Sequence changes in a minibinder against a fungal cyclic pyranopterin monophosphate synthase

The target is cyclic pyranopterin monophosphate synthase from Fungi incertae sedis, an enzyme of molybdenum cofactor biosynthesis; the chain used may be one domain of it. Every structure and every effect on binding described here is computed, and none has been measured at the bench.

Target sequence: MVNVSTKPSTIRTAVAIGKIRIGCEAFKLVYANSMKKGDVLTVSQIAGINGAKQTGYIIPLCHPLLLSHISVDLRLEESDYSIEIISKVECEGKTGVEMEALTAVSIAALTVFDMCKSVTKNMVIENLRVIHKTGGKSGNLNSGPSNPNYNPLSNKSTPII

Starting binder sequence: GEEEELDEEEEEEEEELDEEEQKQLKQLIKLLEELNKRYSGNNPQEAFTEEEIKTIIRLTIRRYRIRKLRRRRRRRRRRRHRKRHHRRRRR

In silico complex, binder last:
């Protein structure tokens, strides 16, 4: 656990992404909102938001944080029969929120897995990473095609976009 | 691209929820209430905030609309004339 008692309190933001490949059959069912367990995208969004909130209770060396903003969005990607997931987390505080953003994506992906597992056994969660963070004295991280307002999911979805 | 069945100057407008969507939304609200009870325990900060609930509901409704619009563009143009029926521009 890092000692942060001397860091300034600032607005801290992190964006994370991930992907779960679910295969053609599960993809069609999610696309039609016909999965037996319900609306996969909405339930996974809910789970991801809760995952961000639970991060400090799950990751032993993360402090529990009061988060000021949590968003999770999920988008179907037909080219590889996957669901792409993005999270954005903000807080005002002395530590970054990249673990909260990562946990949000991870729990959303696991929830997709749980809701689709009756249809397929061959799902892969991949490309889990932080693509943007701001607010720390050590500088901002931007990796890939990102900026503070970048949301890769908004560029690929039709008609969801 | 342009849908094969109809041109695409389809009017996009906000529609009210049909009966199946209303049922699904009621089920969602019930789920959120149950989860808030489970998650809040002694930590009220872990309950979903009002803003989070509103956003979940808004995005869910938007997903219903997009799915519906996509089906209509595959079969025929959707008609949302604020003005009756203007055959349009094709003259």
């Amino acid at each position: 656990m890092v000692n942060v008692s001397t860091k300034p309190s600032t607005i801290r933001t992190a964006v994370a992404i991930g992907k779960i490949r679910i295969g053609c059959e599960a993809f069609k069912l999610v696309y039609a909102n016909s999965m037996k367990k319900g609306d996969v995208l909405t339930v996974s969004q809910i789970a991801g938001i809760n995952g961000a909130k639970q991060t400090g209770y799950i990751i032993p060396l993360c402090h529990p944080l009061l988060l000021s903003h949590i968003s999770v969005d999920l988008r179907l990607e037909e080219s590889d029969y996957s669901i792409e997931i993005i999270s954005k987390v903000e807080c005002e505080g002395k530590t970054g929120v990249e673990m909260e953003a990562l946990t949000a994506v991870s729990i959303a992906a696991l929830t997709v897995f749980d809701m689709c597992k009756s249809v397929t056994k061959n799902m892969v969660i991949e490309n889990l990473r932080v693509i943007h963070k701001t607010g720390g004295k050590s500088g901002n991280l931007n990796s890939g095609p990102s900026n503070p307002n970048y949301n890769p999911l908004s560029n690929k979805s039709t008609p969801i976009i | 691209g342009e849908e094969e069945e109809l041109d695409e100057e389809e009017e996009e407008e906000e529609e009210e929820l049909d009966e199946e969507e209303q049922k699904q939304l009621k089920q969602l609200i019930k789920l959120l209430e149950e989860l808030n009870k489970r998650y809040s325990g002694n930590n009220p900060q872990e309950a979903f905030t009002e803003e989070e609930i509103k956003t979940i509901i808004r995005l869910t409704i938007r997903r219903y609309r997009i799915r519906k619009l996509r089906r209509r563009r595959r079969r025929r143009r959707r008609r949302r004339h604020r003005k009756r029926h203007h055959r349009r521009r094709r003259r």

The starting design is a 91-residue minibinder that meets the target through two helices and the loop between them. On helix 2, binder L28 rests on target T42, L32 on I46 and Y39 on N50. In the loop, E46 hydrogen-bonds to Q54 and Y57, the backbone of A47 hydrogen-bonds to K53, and F48 sits against I46, I49 and N50. On helix 3, E52 forms a salt bridge with K53, I56 lies on I46 and I49, and T60 hydrogen-bonds to T42. Further along, R63 touches L41, hydrogen-bonds to T42 and the target's Q45, and pairs with D73, while R67 and R70 reach Y31. The surface they cover is thus mostly target helix 41–57, with the Y31–N33 stretch at one edge. Each trial below is compared with the incumbent, the best design at that point.

Trial 1. The replacements are Y39->N, E46->L and H86->Y. Predicted affinity is higher, and all three are carried forward. On helix 2, Y39 rested on N50; N39 instead hydrogen-bonds to N50 and Q54, as an amide can with polar neighbors. In the loop, E46 gives up its hydrogen bonds to Q54 and Y57, and L46 lies against K53 and Y57. Residue 86, near the end of helix 3, has no steady target contact either way. The three changes came together, so the gain cannot be divided among them.

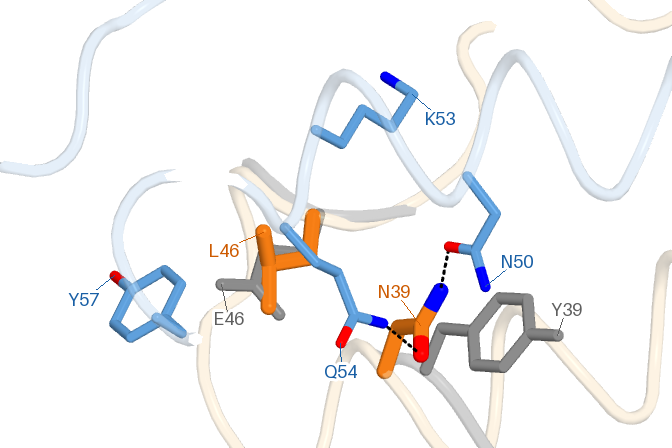
Close-up of Y39->N and E46->L near target N50, K53, Q54 and Y57, with the old side chains gray, the new ones orange and the target's residues blue. Dashes in these pictures mark polar contacts in a single prediction; some don't hold up in repeat predictions, and the text doesn't count them.

Trial 2. The replacements are L32->P, R63->Y and R67->N. The result is expected to be a far weaker binder, and the incumbent stays. L32 rested on I46, R63 touched L41 and hydrogen-bonded to T42, and R67 held the backbone of Y31 while lying against A32 and N33. The model does not settle on a reliable placement for the new trio, so its contacts cannot be read. Proline tends to disrupt helices, which may contribute, but the trial does not separate the three changes.

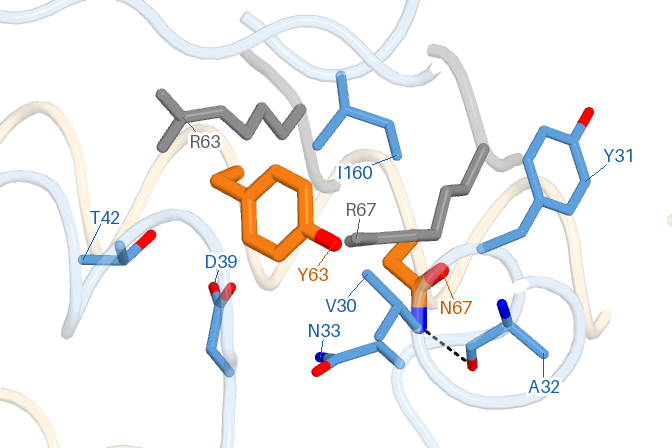
Close-up of R63->Y and R67->N, with target residues including Y31, A32, N33, D39 and T42.

Trial 3. The single replacement is R67->L, on helix 3. Predicted affinity rises, and L67 joins the incumbent. The arginine's hydrogen bond to the backbone of Y31 disappears, and the leucine rests on N33 alone. Nearby, binder R63 now forms a salt bridge with D39, and binder Y64 hydrogen-bonds to D39 and sits against it. These new contacts with an acidic residue may outweigh the one lost at Y31.

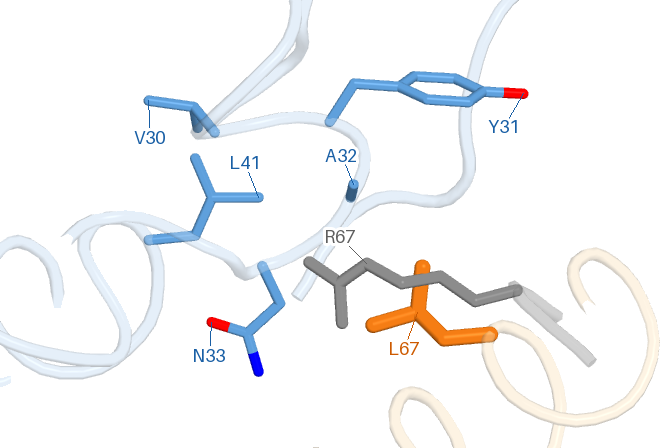
Close-up of R67->L, with target residues including Y31, A32, N33 and L41.

Trial 4. The replacements are L46->G in the loop and L59->K on helix 3. This pair is modelled as a stronger binder than the incumbent, and both changes are kept. L46 had lain against K53, Q54 and Y57; G46 has no side chain to do so, but its backbone hydrogen-bonds to K53. L59 had rested on I161, whereas K59 has no steady contact. Elsewhere, the side chain of N43 exchanges its hydrogen bond to Y57 for one to the backbone of K53, and L35 comes to rest on N50. Hydrophobic contact is lost at both replaced positions, so the contacts do not plainly explain the gain, nor do they show which change matters more.

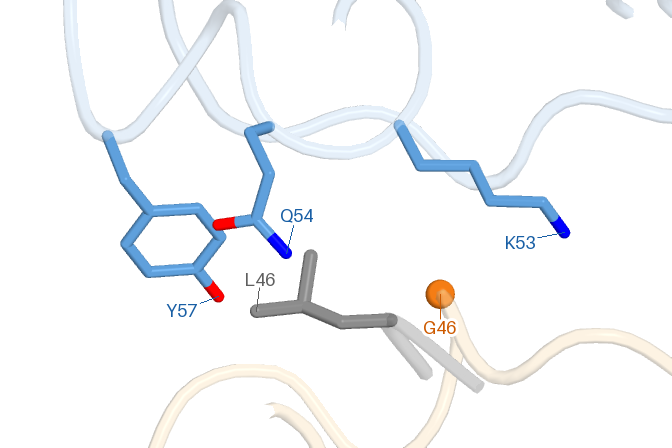
Close-up of L46->G beside target K53, Q54 and Y57.

Trial 5. The replacement is I66->R, on helix 3. Predicted affinity is essentially unchanged, and the incumbent keeps I66. Neither side chain holds a steady target contact, although binder R70 now rests on Y31. A residue that bears on nothing is likely to be free to change, even from greasy to charged.

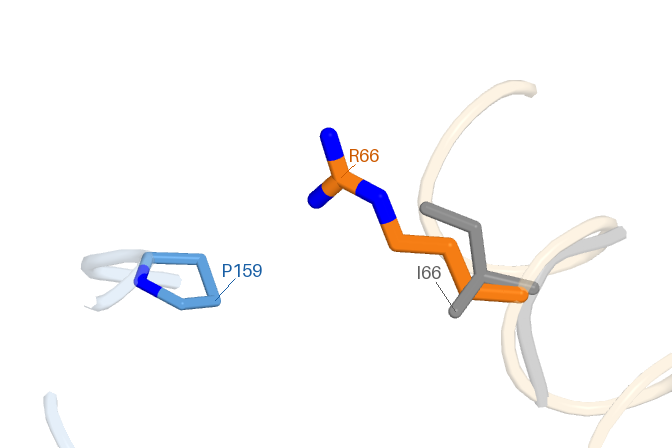
Close-up of I66->R near target P159.

Trial 6. The replacements, all on helix 3, are T60->S, L67->W and R74->L. The computed affinity is far lower, and none is kept. The local contacts do not show why: S60 sits against T42, where T60 made only marginal contact, and W67 rests on A32 and N33 and hydrogen-bonds to the backbone of A32. R74 merely grazed Y31, and L74 has no steady contact. Losses appear on helix 2, where Q24 lets go of N33, L28 of V43 and L35 of N50. The bulk of tryptophan may disturb the fit, but the trial does not isolate it.

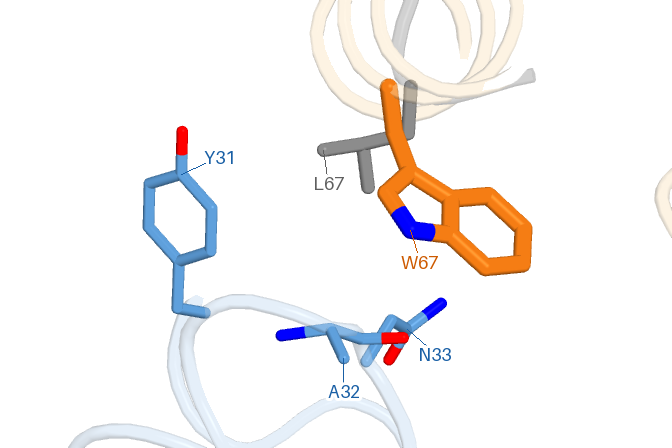
Close-up of L67->W beside target Y31, A32 and N33.

Trial 7. The replacement is Q45->R, in the binder's loop. It is expected to bind about as well as the incumbent, which stays as it was. Glutamine and arginine alike make only marginal contact with L66, a hydrophobic residue that offers little to either polar side chain.

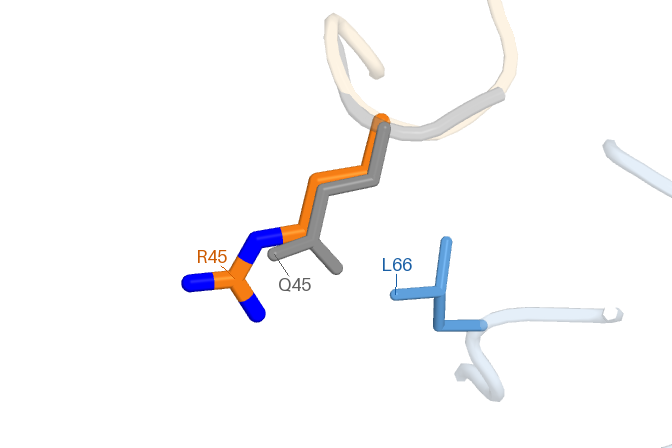
Close-up of Q45->R beside target L66.

Trial 8. The replacement is L35->I, on helix 2. No real change in predicted affinity follows, and L35 remains. Both side chains rest on N50. They are equal in size and similarly hydrophobic, which probably explains why the exchange is tolerated.

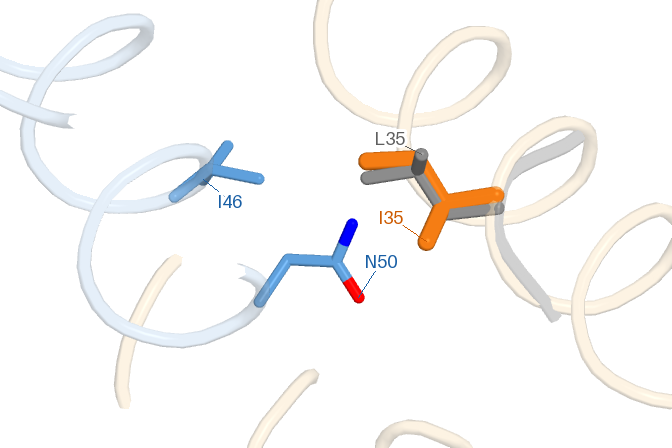
Close-up of L35->I near target I46 and N50.

Trial 9. The replacements are E20->K, on helix 2, and R90->F, near the end of the chain. Predicted affinity stays level, and neither change is adopted. E20 had no steady target contact, while K20 hydrogen-bonds to the backbone of N33; position 90 is without steady contact before and after. The added hydrogen bond brings no visible benefit, perhaps because it lies at the edge of the interface.

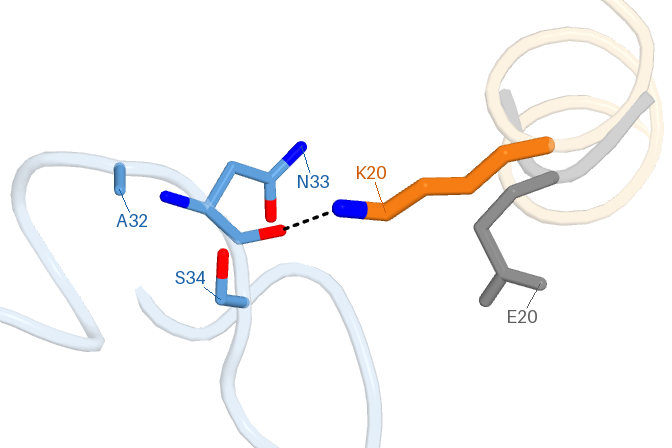
Close-up of E20->K near target A32, N33 and S34.

Trial 10. The replacements are R87->S and R90->F, both toward the end of the chain. The design is modelled as binding on a par with the incumbent, which is retained. None of the side chains involved, old or new, has a steady target contact. The backbone of N42 gains a hydrogen bond to Y57, without a discernible effect.

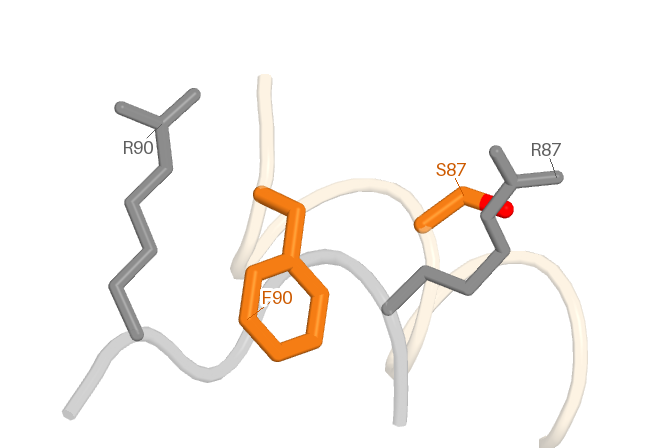
Close-up of R87->S and R90->F, with the old binder laid onto the new pose and no target residue close enough to be drawn.

Trial 11. The replacement is R90->F alone. Predicted affinity is again about the same, and R90 stays. With no steady contact for either residue, even a change from a charged to an aromatic side chain seems to go unnoticed by the target.

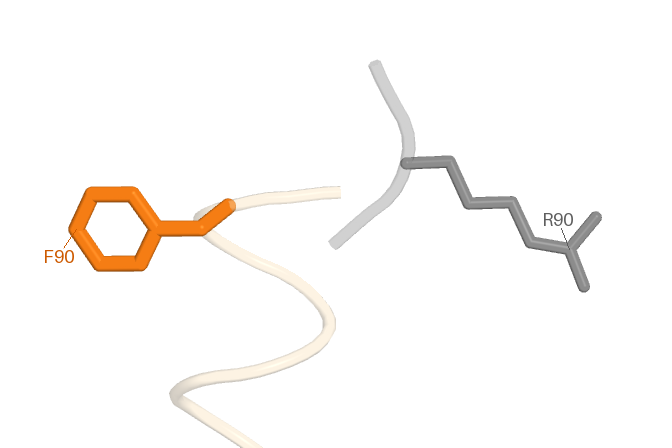
Close-up of R90->F, with the old binder laid onto the new pose and no target residue close enough to be drawn.

Trial 12. The replacements are L28->F and L32->Y, both on helix 2. Together they are expected to make a far weaker binder, and the incumbent stands. L28 rested on T42 and V43; F28 keeps T42 but trades V43 for I46. L32 sat firmly against I46, which Y32 only grazes. The tyrosine's polar hydroxyl may suit this hydrophobic spot poorly, though the trial does not separate it from the larger side chain at 28.

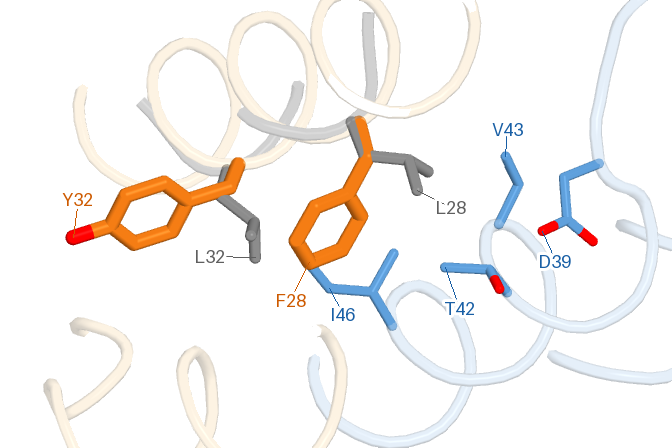
Close-up of L28->F and L32->Y near target D39, T42, V43 and I46.

Trial 13. The replacement is R63->I, on helix 3. Predicted affinity is far lower, and R63 is retained. The arginine pairs with D39, hydrogen-bonds to T42 and lies against L41 and I161. Isoleucine keeps only the contact with I161, and the whole pose shifts. Since this is the only change, the loss traces to position 63: an uncharged side chain cannot replace the salt bridge with acidic D39.

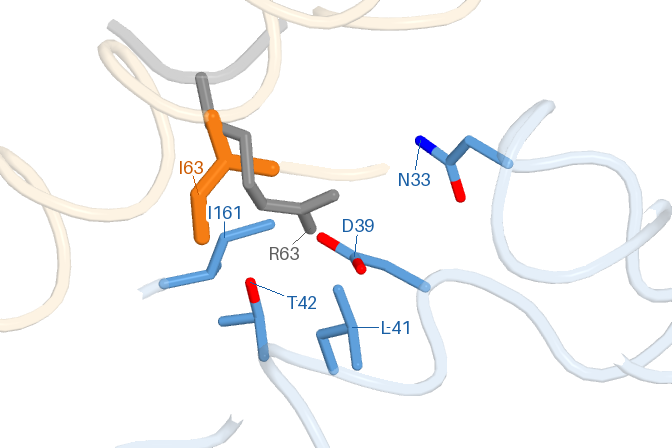
Close-up of R63->I beside target N33, D39, L41, T42 and I161.

Trial 14. The replacements are A47->T, in the loop, and I66->R, on helix 3. Predicted affinity holds steady, and the incumbent is unchanged. Residue 47 hydrogen-bonds to K53 through its backbone, which threonine preserves. Position 66 has no steady contact with either residue, though R70 again rests on Y31. The backbone hydrogen bond from G46 to K53 is lost without apparent cost, which suggests that it is not essential.

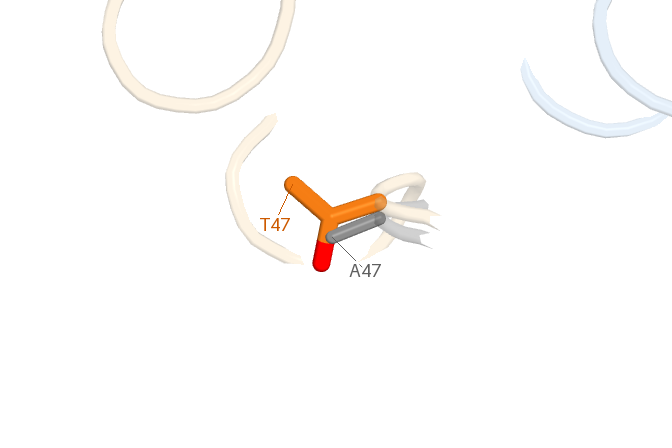
Close-up of A47->T, with no target residue close enough to be drawn.

Trial 15. The replacements are L32->E, A47->E and R63->I. The computed result is a far weaker binder, and none is carried forward. No trustworthy placement emerges, so the new contacts remain unknown. At stake were the contact of L32 with I46, the backbone hydrogen bond of A47 to K53, and R63's hold on D39, L41, T42 and I161. The loss of R63 is already costly by itself in trial 13; what the two glutamates add cannot be told.

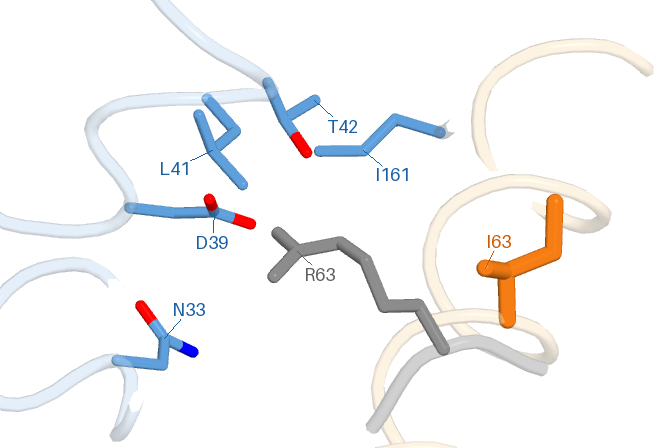
Close-up of R63->I near target N33, D39, L41, T42 and I161, with the variant laid onto the earlier design's pose.

Trial 16. The replacements are L35->F on helix 2, N43->L in the loop and E52->Q on helix 3. Affinity is predicted to be far lower, and the incumbent remains. F35 still rests on N50. L43 still touches Y57 but loses the side-chain hydrogen bond to the backbone of K53. Q52 hydrogen-bonds to K53, where E52 formed a salt bridge. N39 also loses N50, and F48 loses K53. Removing the negative charge opposite K53 may contribute, but the three changes remain entangled.

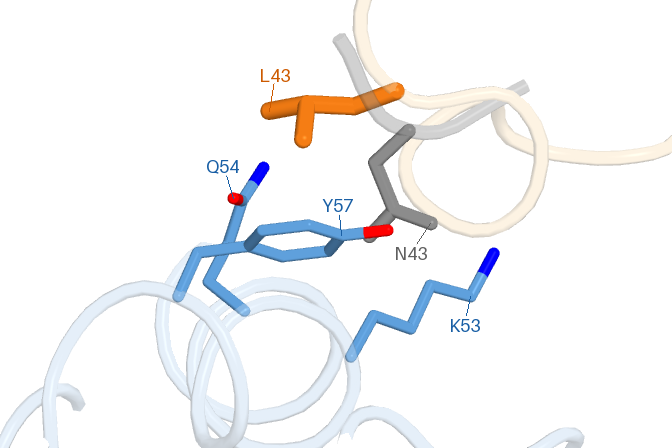
Close-up of N43->L beside target K53, Q54 and Y57.

Trial 17. The replacements are E20->K on helix 2, E50->N on helix 3 and R89->I near the chain's end. Predicted affinity barely differs from the incumbent's, and nothing is adopted. K20 once more hydrogen-bonds to the backbone of N33, and positions 50 and 89 have no steady target contact before or after. This fits the earlier sign that the hydrogen bond from K20 adds little.

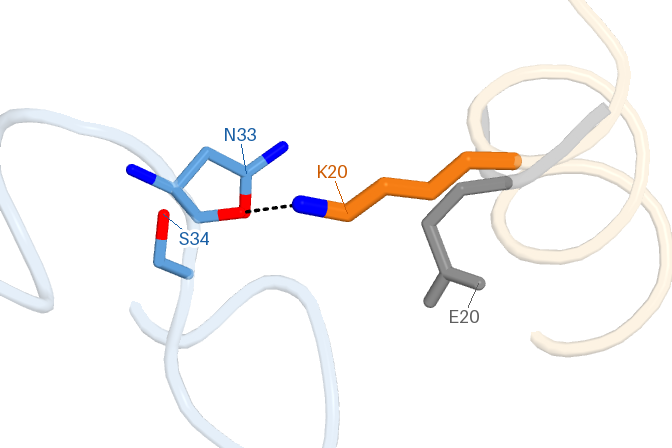
Close-up of E20->K near target N33 and S34.

Trial 18. The replacements are L32->F on helix 2, N43->D in the loop and R90->F near the chain's end. The variant is expected to bind about as well as the incumbent, which is kept. F32 still rests on I46, as an aromatic but wholly hydrophobic side chain can. D43 still sits against Y57 but loses the hydrogen bond to the backbone of K53, and G46 loses its own bond to K53. Binder Q45 comes to rest on L66. The losses around K53 seem tolerable here.

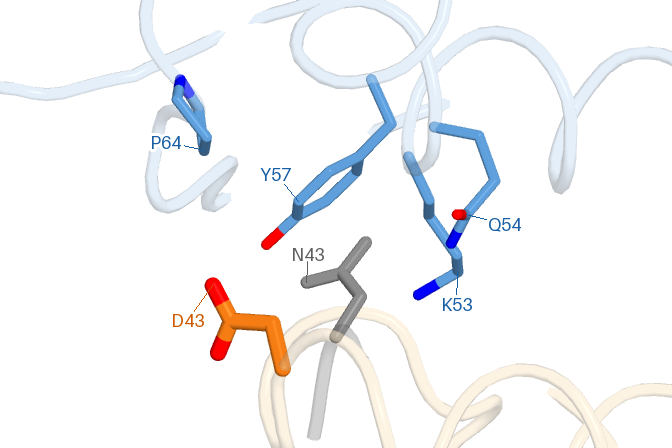
Close-up of N43->D near target K53, Q54, Y57 and P64.

The best design overall is therefore the incumbent set in trial 4. It differs from the start by Y39->N, E46->G (by way of leucine), L59->K, R67->L and H86->Y, and its predicted affinity is far higher than that of the starting design.

Final binder sequence: GEEEELDEEEEEEEEELDEEEQKQLKQLIKLLEELNKRNSGNNPQGAFTEEEIKTIIRKTIRRYRILKLRRRRRRRRRRRHRKRHYRRRRR

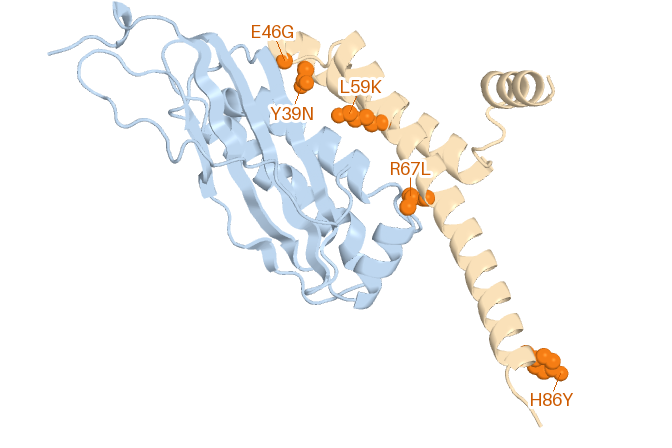
The whole final complex, with the target pale blue, the binder pale orange and the side chains that differ from the start shown as orange spheres.

What this target wants from a binder, as far as the predictions show, is clearest at position 63. They favor an arginine there, pairing with D39, hydrogen-bonding to T42 and lying against L41 and I161; isoleucine alone is costly. At 67, leucine is favored over arginine, and tryptophan appears only in a losing combination.

Along helix 2, the predictions favor hydrophobic side chains facing the target's T42–N50 stretch. Position 32, over I46, accepts leucine and, in company, phenylalanine; proline, tyrosine and glutamate appear only in losing combinations, so their own effects are unproven. Position 35 takes leucine or isoleucine against N50. Leucine at 28 is the safer choice, since phenylalanine was tried only alongside tyrosine at 32. Asparagine at 39 suits polar N50 and Q54, though it arrived with other changes.

Around K53, the modelled interface uses the acidic side chain of E52 and the backbone of the loop. Keeping E52 is prudent, though its replacement was never tested alone. Glycine at 46 belongs to the best design, but its hydrogen bond to K53 can vanish without a predicted penalty. Position 47 tolerates threonine, while position 43 accepts aspartate in company, so its hydrogen bond to K53 does not look essential either. F48, I56 and Y64 also touch the target, but no trial tests them.

Positions 45, 66 and 90 tolerate single replacements, and 20, 50, 87 and 89 tolerate changes made in combination. None of these raises predicted affinity, so they are better used for other needs than for seeking tighter binding. The predictions advise most strongly against removing the charge at 63, and they urge caution about changing several contacting residues at once.